# Binder replacements at the surface of a GCN5-related N-acetyltransferase

The target is a GCN5-related N-acetyltransferase from Actinomycetes.

Target sequence: MTREEVYTRYRQLVDDELPRRAREGRWVVTADHCFGRILLDHAVGGRWYDVLDRRRSPASAQLDDDQLAAAVALAERVLAEGDPLLRELDAQSLAWRGQPPKRSPPGRPAR

Starting minibinder: MSLFEEMAEIMEKYRGDPEEMERRLKELMERYGVDLKKHAQPLEDAFDAYYLGLGYSVEEVVEFFRRQYEEINQ

Structure prediction before any mutation:
């Protein structure tokens, strides 16, 4: 696959497929920006702000070919394995930021 | 003028300078007596929503923060 084709797949996963599947399954996170955070953090191996430039939008366009391929592969694993894997990835992303894992229902406050 | 209206103004004015934006938002939160330890995660989420380049407006990002802020303070 060309980089352009891989990037198109990345955007489909983050912008649409992952949020939709997460809402249907009531996964730990459901918002596109949460998936963006998780996938970029894992692609760079730490908080993405420390490696990528926040001034250059979109941040995902700054990944090299290997990082981008790894992000897509990870996103496809999340589609296949669902919430248990997503919880592990989210917890690691938050740990790099010095934050505890989430325990509340994702994307919507409890009333 | 509300906290959230001032937050939006700072984010619009300093969108090209993330470090200054963060500094000014922290100062704003302190002026309103917001507990930064309790709100660290919602603030980081707002920055991610803004800087990932997913097409969110400043108003949408501030609304994401407001909803989480109110949940914590209930």

All structures here, and all verdicts on whether a replacement strengthens, weakens or maintains binding, come from computation rather than measurement.

## 1. p.Asp48Arg/p.Tyr51Ile

The binder mutant p.Asp48Arg/p.Tyr51Ile ranks far worse than the starting design. In the binder's third helix, Asp48 originally forms salt bridges with target Arg37 and Arg97 and a hydrogen bond to target Trp48, while Tyr51 rests against target Trp48 and Arg54. The mutant cannot be placed reliably. An arginine facing arginines probably meets repulsion, though losing the aromatic ring may also matter.

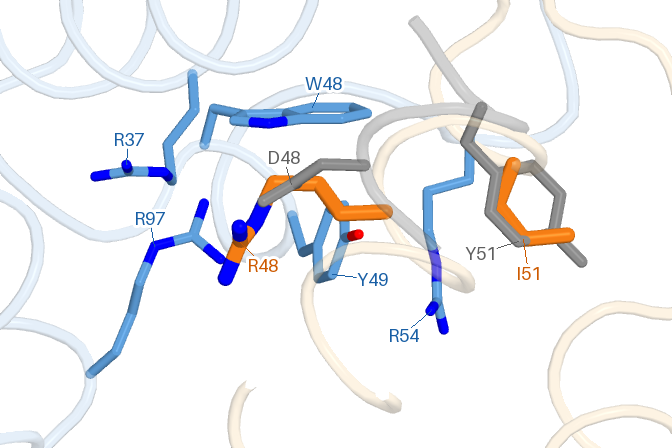
The p.Asp48Arg/p.Tyr51Ile mutant laid onto the earlier pose, with old side chains gray, new ones orange, and target Arg37, Trp48, Tyr49, Arg54 and Arg97 blue. In every panel, a dashed line is a polar contact in that particular model; a bond that most other predictions lack is treated as absent in the text.

## 2. p.Tyr51Leu/p.Glu71Arg

Predicted binding is weaker with p.Tyr51Leu/p.Glu71Arg, and no trustworthy pose emerges. Binder Glu71, in helix 4, has no lasting target contact to lose, so suspicion falls on position 51. Leucine is hydrophobic, but may cover target Trp48 and Arg54 less well than a flat ring.

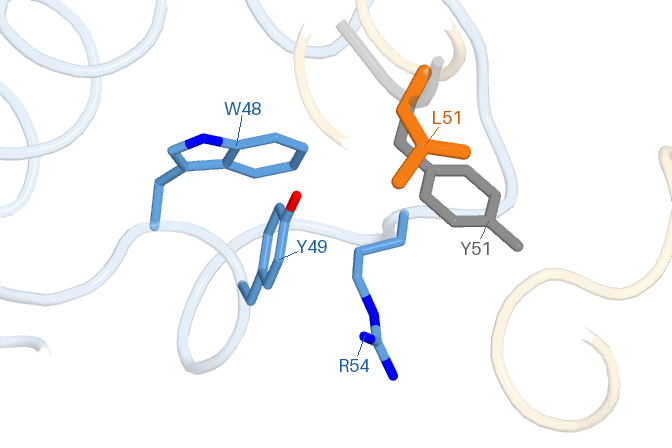
Replacement p.Tyr51Leu beside target Trp48, Tyr49 and Arg54.

## 3. p.Pro18Val/p.Leu52Gly

The pair p.Pro18Val/p.Leu52Gly is predicted to diminish binding greatly. Binder Pro18, in helix 2, lies against target Arg54 and Arg55, and Leu52, in helix 3, nestles among target His33, Gly36, Leu40 and Trp48. The mutant's placement is uncertain, but glycine would presumably leave that hollow empty and loosen the helix.

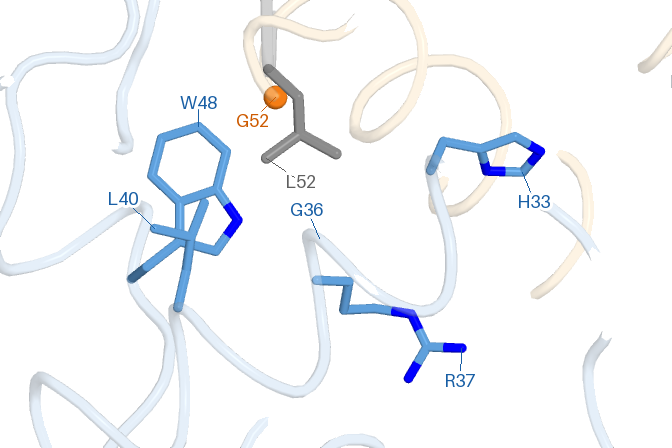
Replacement p.Leu52Gly among target His33, Gly36, Arg37, Leu40 and Trp48.

## 4. p.Asp48Tyr/p.Gln74Asp

With p.Asp48Tyr/p.Gln74Asp, the design ranks far worse. The binder's terminal Gln74 makes no consistent contact, so position 48 is the likelier cause. Tyrosine may be too bulky for the space by target Arg37, Trp48 and Arg97, although there is no dependable structure to confirm this.

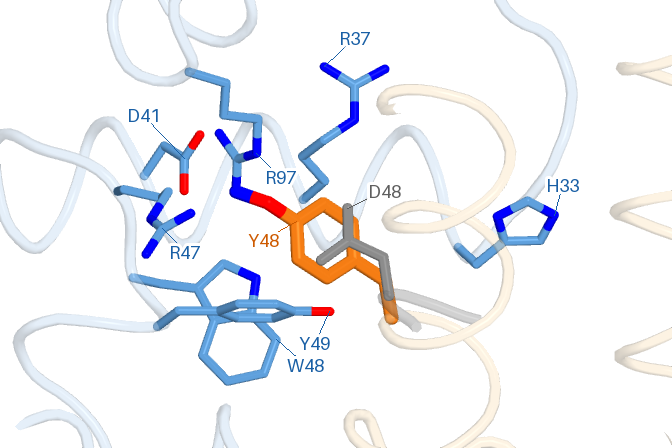
Replacement p.Asp48Tyr near target Arg37, Trp48, Tyr49 and Arg97.

## 5. p.Glu22Lys/p.Gly53Tyr

Mutant p.Glu22Lys/p.Gly53Tyr is predicted to be very harmful, and its binding mode is unresolved. Binder Glu22, in helix 2, normally pairs with target Arg54, which lysine would tend to repel. Binder Gly53 sits in a loop that just grazes target Ser57 and Pro58, where tyrosine could crowd the target or strain the turn.

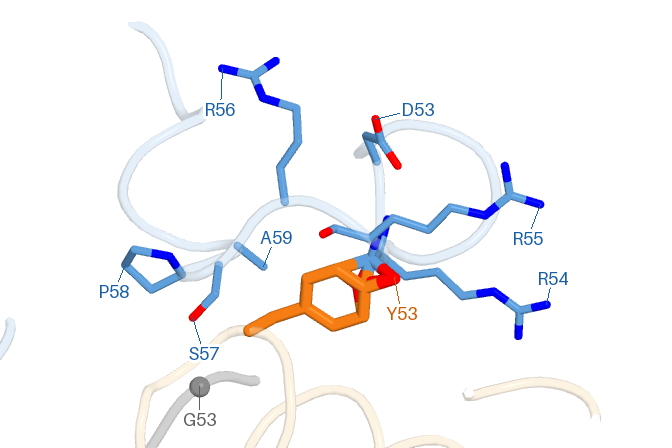
Replacement p.Gly53Tyr beside the target stretch from Asp53 to Ala59.

## 6. p.Phe47Leu/p.Asp48Asn

The combination p.Phe47Leu/p.Asp48Asn is predicted to be harmless but no real gain, so the starting design stays. Binder Asn48 gives up the salt bridges, keeps the hydrogen bond to target Trp48, and adds packing and a backbone hydrogen bond with target Tyr49. Leu47 brushes that same tyrosine, and binder Asp17 picks up a salt bridge to target Arg55. The charge at 48 therefore seems dispensable when a small polar side chain remains and other contacts compensate.

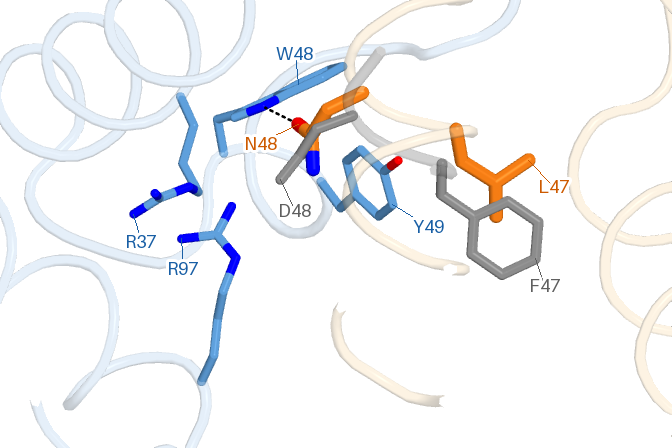
Replacements p.Phe47Leu/p.Asp48Asn with target Arg37, Trp48, Tyr49 and Arg97.

## 7. p.Glu44Asp/p.Leu54Phe

The modelled interface improves greatly with p.Glu44Asp/p.Leu54Phe, which becomes the best design so far. In binder helix 3, the shorter Asp44 keeps the salt bridge to target Arg97 and adds a hydrogen bond to target Gln99. In the following loop, Phe54 retains leucine's contacts with target Asp32 and His33 and also reaches target Val14. Binder Asp45 gains a hydrogen bond to target His33.

The larger ring plausibly buries more hydrophobic surface, and the shorter acid may be easier to hold in place. Neither replacement can be credited alone.

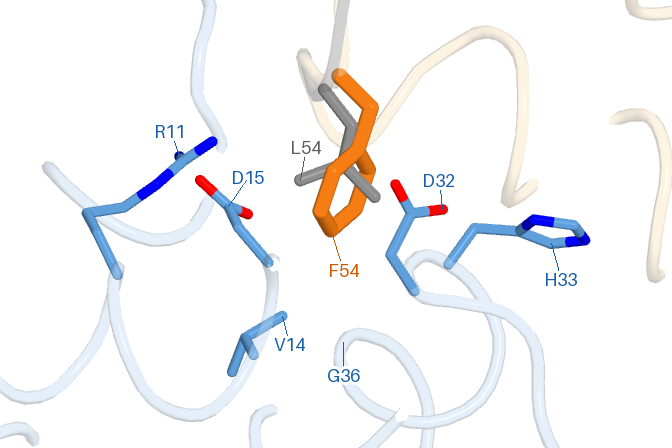
Replacement p.Leu54Phe near target Val14, Asp32, His33 and Gly36.

## 8. p.Tyr50Leu/p.Gln68Asp

Adding p.Tyr50Leu/p.Gln68Asp is predicted to boost binding, and both replacements are carried forward. Neither binder position 50, in helix 3, nor 68, in helix 4, touches the target consistently before or after this step. The contacts do not explain the gain.

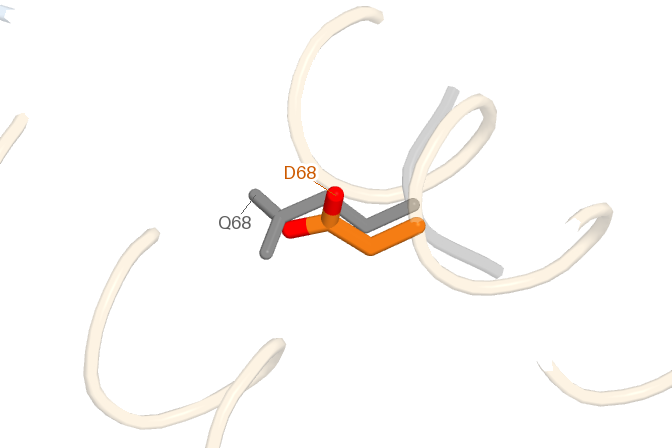
Replacement p.Gln68Asp, with no target residue near enough to draw.

## 9. p.Tyr51Phe/p.Phe64Ile

Against the best design so far, p.Tyr51Phe/p.Phe64Ile ranks worse and is dropped. Binder Phe51 still lies against target Trp48 and Arg54, and Ile64, in helix 4, still meets target His33. The unchanged partners offer no clear explanation, though isoleucine might fit the histidine less well than a ring does.

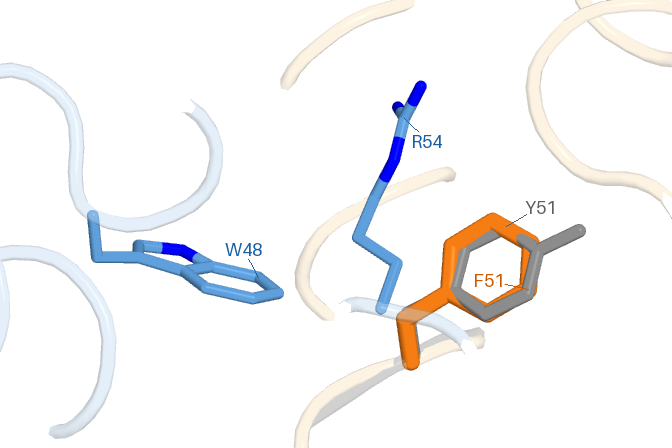
Replacement p.Tyr51Phe against target Trp48 and Arg54.

## 10. p.Phe47Leu/p.Tyr51Phe

Predicted binding is stronger with p.Phe47Leu/p.Tyr51Phe, making this the best design so far. Binder Leu47 loses a glancing contact with target Arg54, while Phe51 preserves the packing against target Trp48 and Arg54. Next door, binder Leu52 gains a main-chain hydrogen bond with the backbone of target Ala59.

The hydroxyl at 51 appears unnecessary. Since mutant 9 also carries Phe51, the difference between them lies in having Leu47, keeping Phe64, or both.

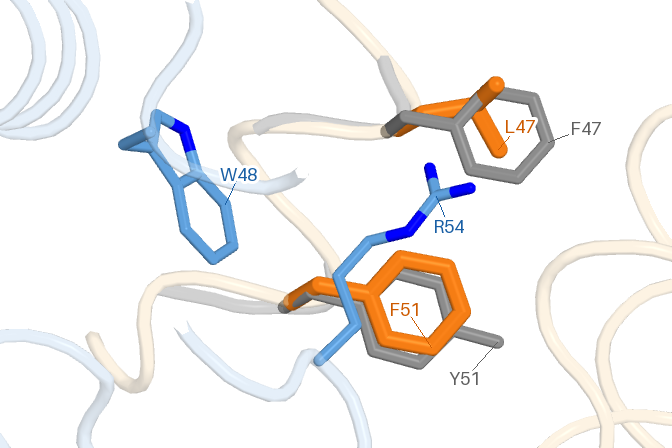
Replacements p.Phe47Leu/p.Tyr51Phe beside target Trp48 and Arg54.

## 11. p.Gln41Trp/p.Tyr56Arg

The modelled interface deteriorates sharply with p.Gln41Trp/p.Tyr56Arg. Binder Gln41, in helix 3, touches target Leu94 and Gln99 and hydrogen-bonds to the backbone of target Pro100; tryptophan keeps only the Gln99 contact. In the binder loop, Arg56 trades tyrosine's packing and hydrogen bond with target Asp32 for a salt bridge. The backbone bond to target Ala59 also disappears, and the new charge pair apparently cannot offset these losses.

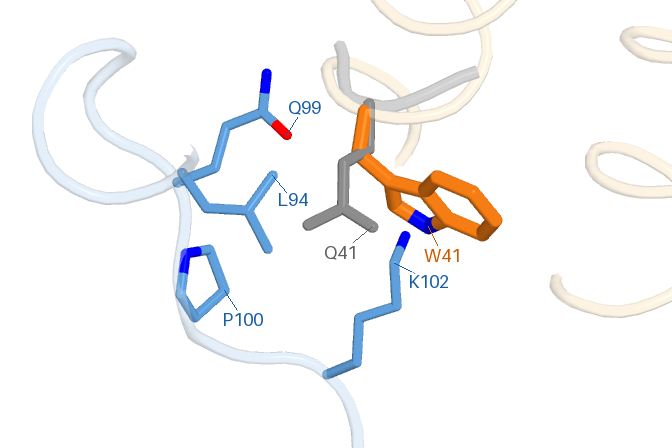
Replacement p.Gln41Trp near target Leu94, Gln99, Pro100 and Lys102.

## 12. p.Phe54Lys/p.Tyr56Lys

Introducing p.Phe54Lys/p.Tyr56Lys is predicted to be harmful. Binder Lys54 forms a salt bridge with target Asp15 and a backbone hydrogen bond to target Asp32, which also pairs with Lys56. However, the ring packing against target Val14, Asp32, His33 and Gly36 is gone. Binder Leu52 gains contact with target Arg37 but loses its backbone bond, and binder Phe64 leaves target His33. Despite its acidic residues, this patch seems to prefer aromatic cover to flexible positive charges.

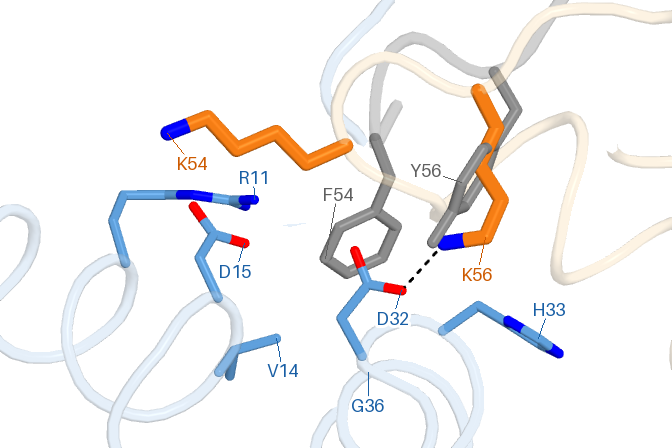
Replacements p.Phe54Lys/p.Tyr56Lys near target Val14, Asp15, Asp32 and His33.

## 13. p.Phe51Val/p.Asp68Asn

Mutant p.Phe51Val/p.Asp68Asn ranks far worse. Binder Val51 reaches target Trp48 but no longer Arg54. In the best design so far, binder Asp68 now forms a salt bridge with target Arg111, which neutral asparagine loses. Binder Pro18 also parts from target Arg55, and the backbone bond to target Ala59 breaks. The result fits a need for a ring at 51, although the lost charge may contribute.

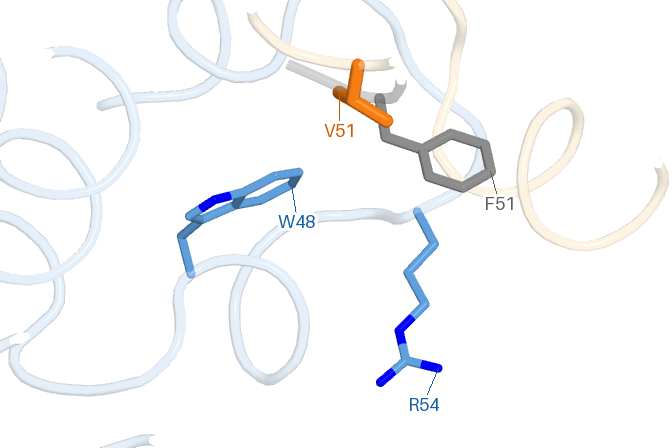
Replacement p.Phe51Val beside target Trp48 and Arg54.

## 14. p.Glu19Trp/p.Tyr56Gln

Predicted binding is much weaker for p.Glu19Trp/p.Tyr56Gln. In binder helix 2, Trp19 finds new packing against target Tyr49 and Arg54, where glutamate has no stable partner. Binder Gln56, however, only skims target Asp32 and His33, and the backbone bond to target Ala59 is lost. Losing tyrosine's hold on Asp32 may outweigh the added contacts, or the tryptophan may itself disturb the fit.

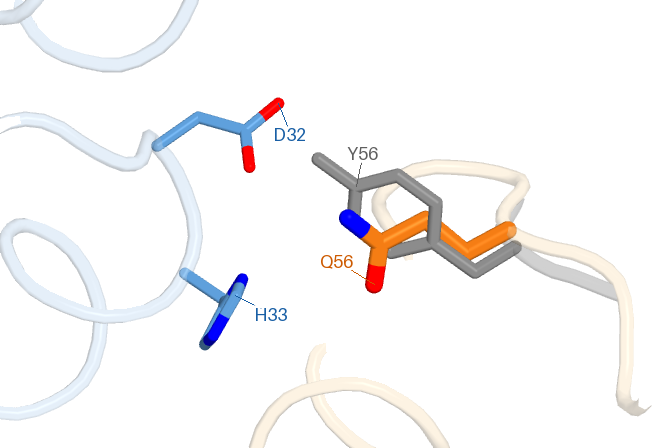
Replacement p.Tyr56Gln with target Asp32 and His33.

## 15. p.Tyr56Gln/p.Phe64Asp

The pair p.Tyr56Gln/p.Phe64Asp is predicted to diminish binding. Binder Gln56 again fails to hold target Asp32, and position 64 swaps target His33 for packing and a backbone hydrogen bond with target Arg111. Binder Phe54 gains a backbone hydrogen bond to target Asp32 but stops packing against it and target Val14. Binder Leu52 picks up target Arg37 while losing its bond to target Ala59. These shifts suggest that the rings at 54, 56 and 64 support one another.

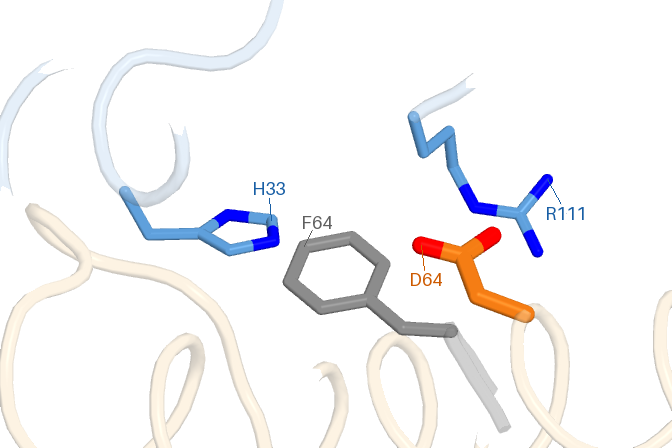
Replacement p.Phe64Asp with target His33 and Arg111.

## 16. p.Leu52Phe/p.Tyr56Phe

With p.Leu52Phe/p.Tyr56Phe, the design ranks far worse and yields no credible bound pose. Phenylalanine may overfill binder Leu52's hollow among target His33, Gly36, Leu40 and Trp48. At 56, it removes the hydroxyl that can bond to target Asp32. Either could account for the drop.

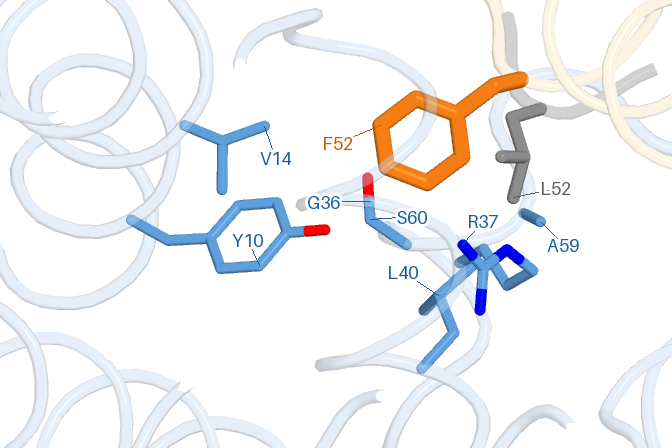
Replacement p.Leu52Phe near target Gly36, Arg37, Leu40 and Ala59.

## The final design and what this target favors

The best design overall is mutant 10, which carries p.Glu44Asp/p.Phe47Leu/p.Tyr50Leu/p.Tyr51Phe/p.Leu54Phe/p.Gln68Asp. It ranks far better than the start, and its interface is predicted with confidence.

Final sequence: MSLFEEMAEIMEKYRGDPEEMERRLKELMERYGVDLKKHAQPLDDALDALFLGFGYSVEEVVEFFRRDYEEINQ

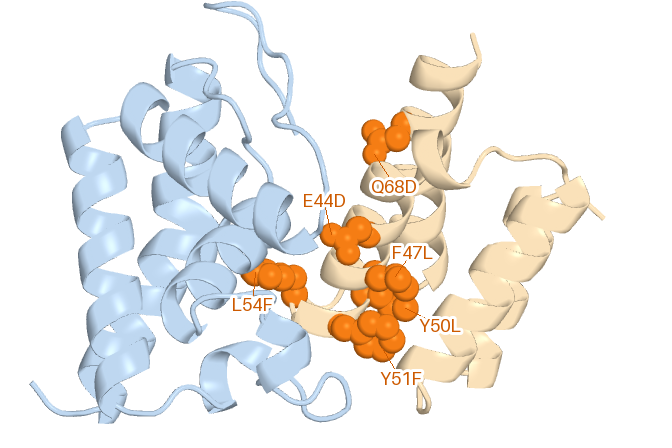
The final complex, with the target pale blue, the binder pale orange, and side chains that differ from the start as orange spheres.

Because the replacements come in pairs, preferences at single positions are inferences. The predictions favor a closely fitted hydrophobic center on binder helix 3 and the loop after it. That means leucine at 52, an aromatic ring at 51 against target Trp48 and Arg54, and phenylalanine at 54 reaching target Val14. Alongside, they favor binder Tyr56 for its ring and hydrogen bond at target Asp32, and binder Phe64 against target His33.

Around this center, the favored binder offers acids at 22, 44, 45, 48 and 68 to the target's arginines, with Gln41 bonding to the target backbone and Pro18 resting against target Arg54 and Arg55. Position 48 appears to need a small polar side chain more than a charge.

The predictions argue against bulky residues at 48, aliphatic ones at 51, glycine or phenylalanine at 52, and trading the rings at 54, 56 or 64 for polar or charged side chains, even when that creates a new salt bridge.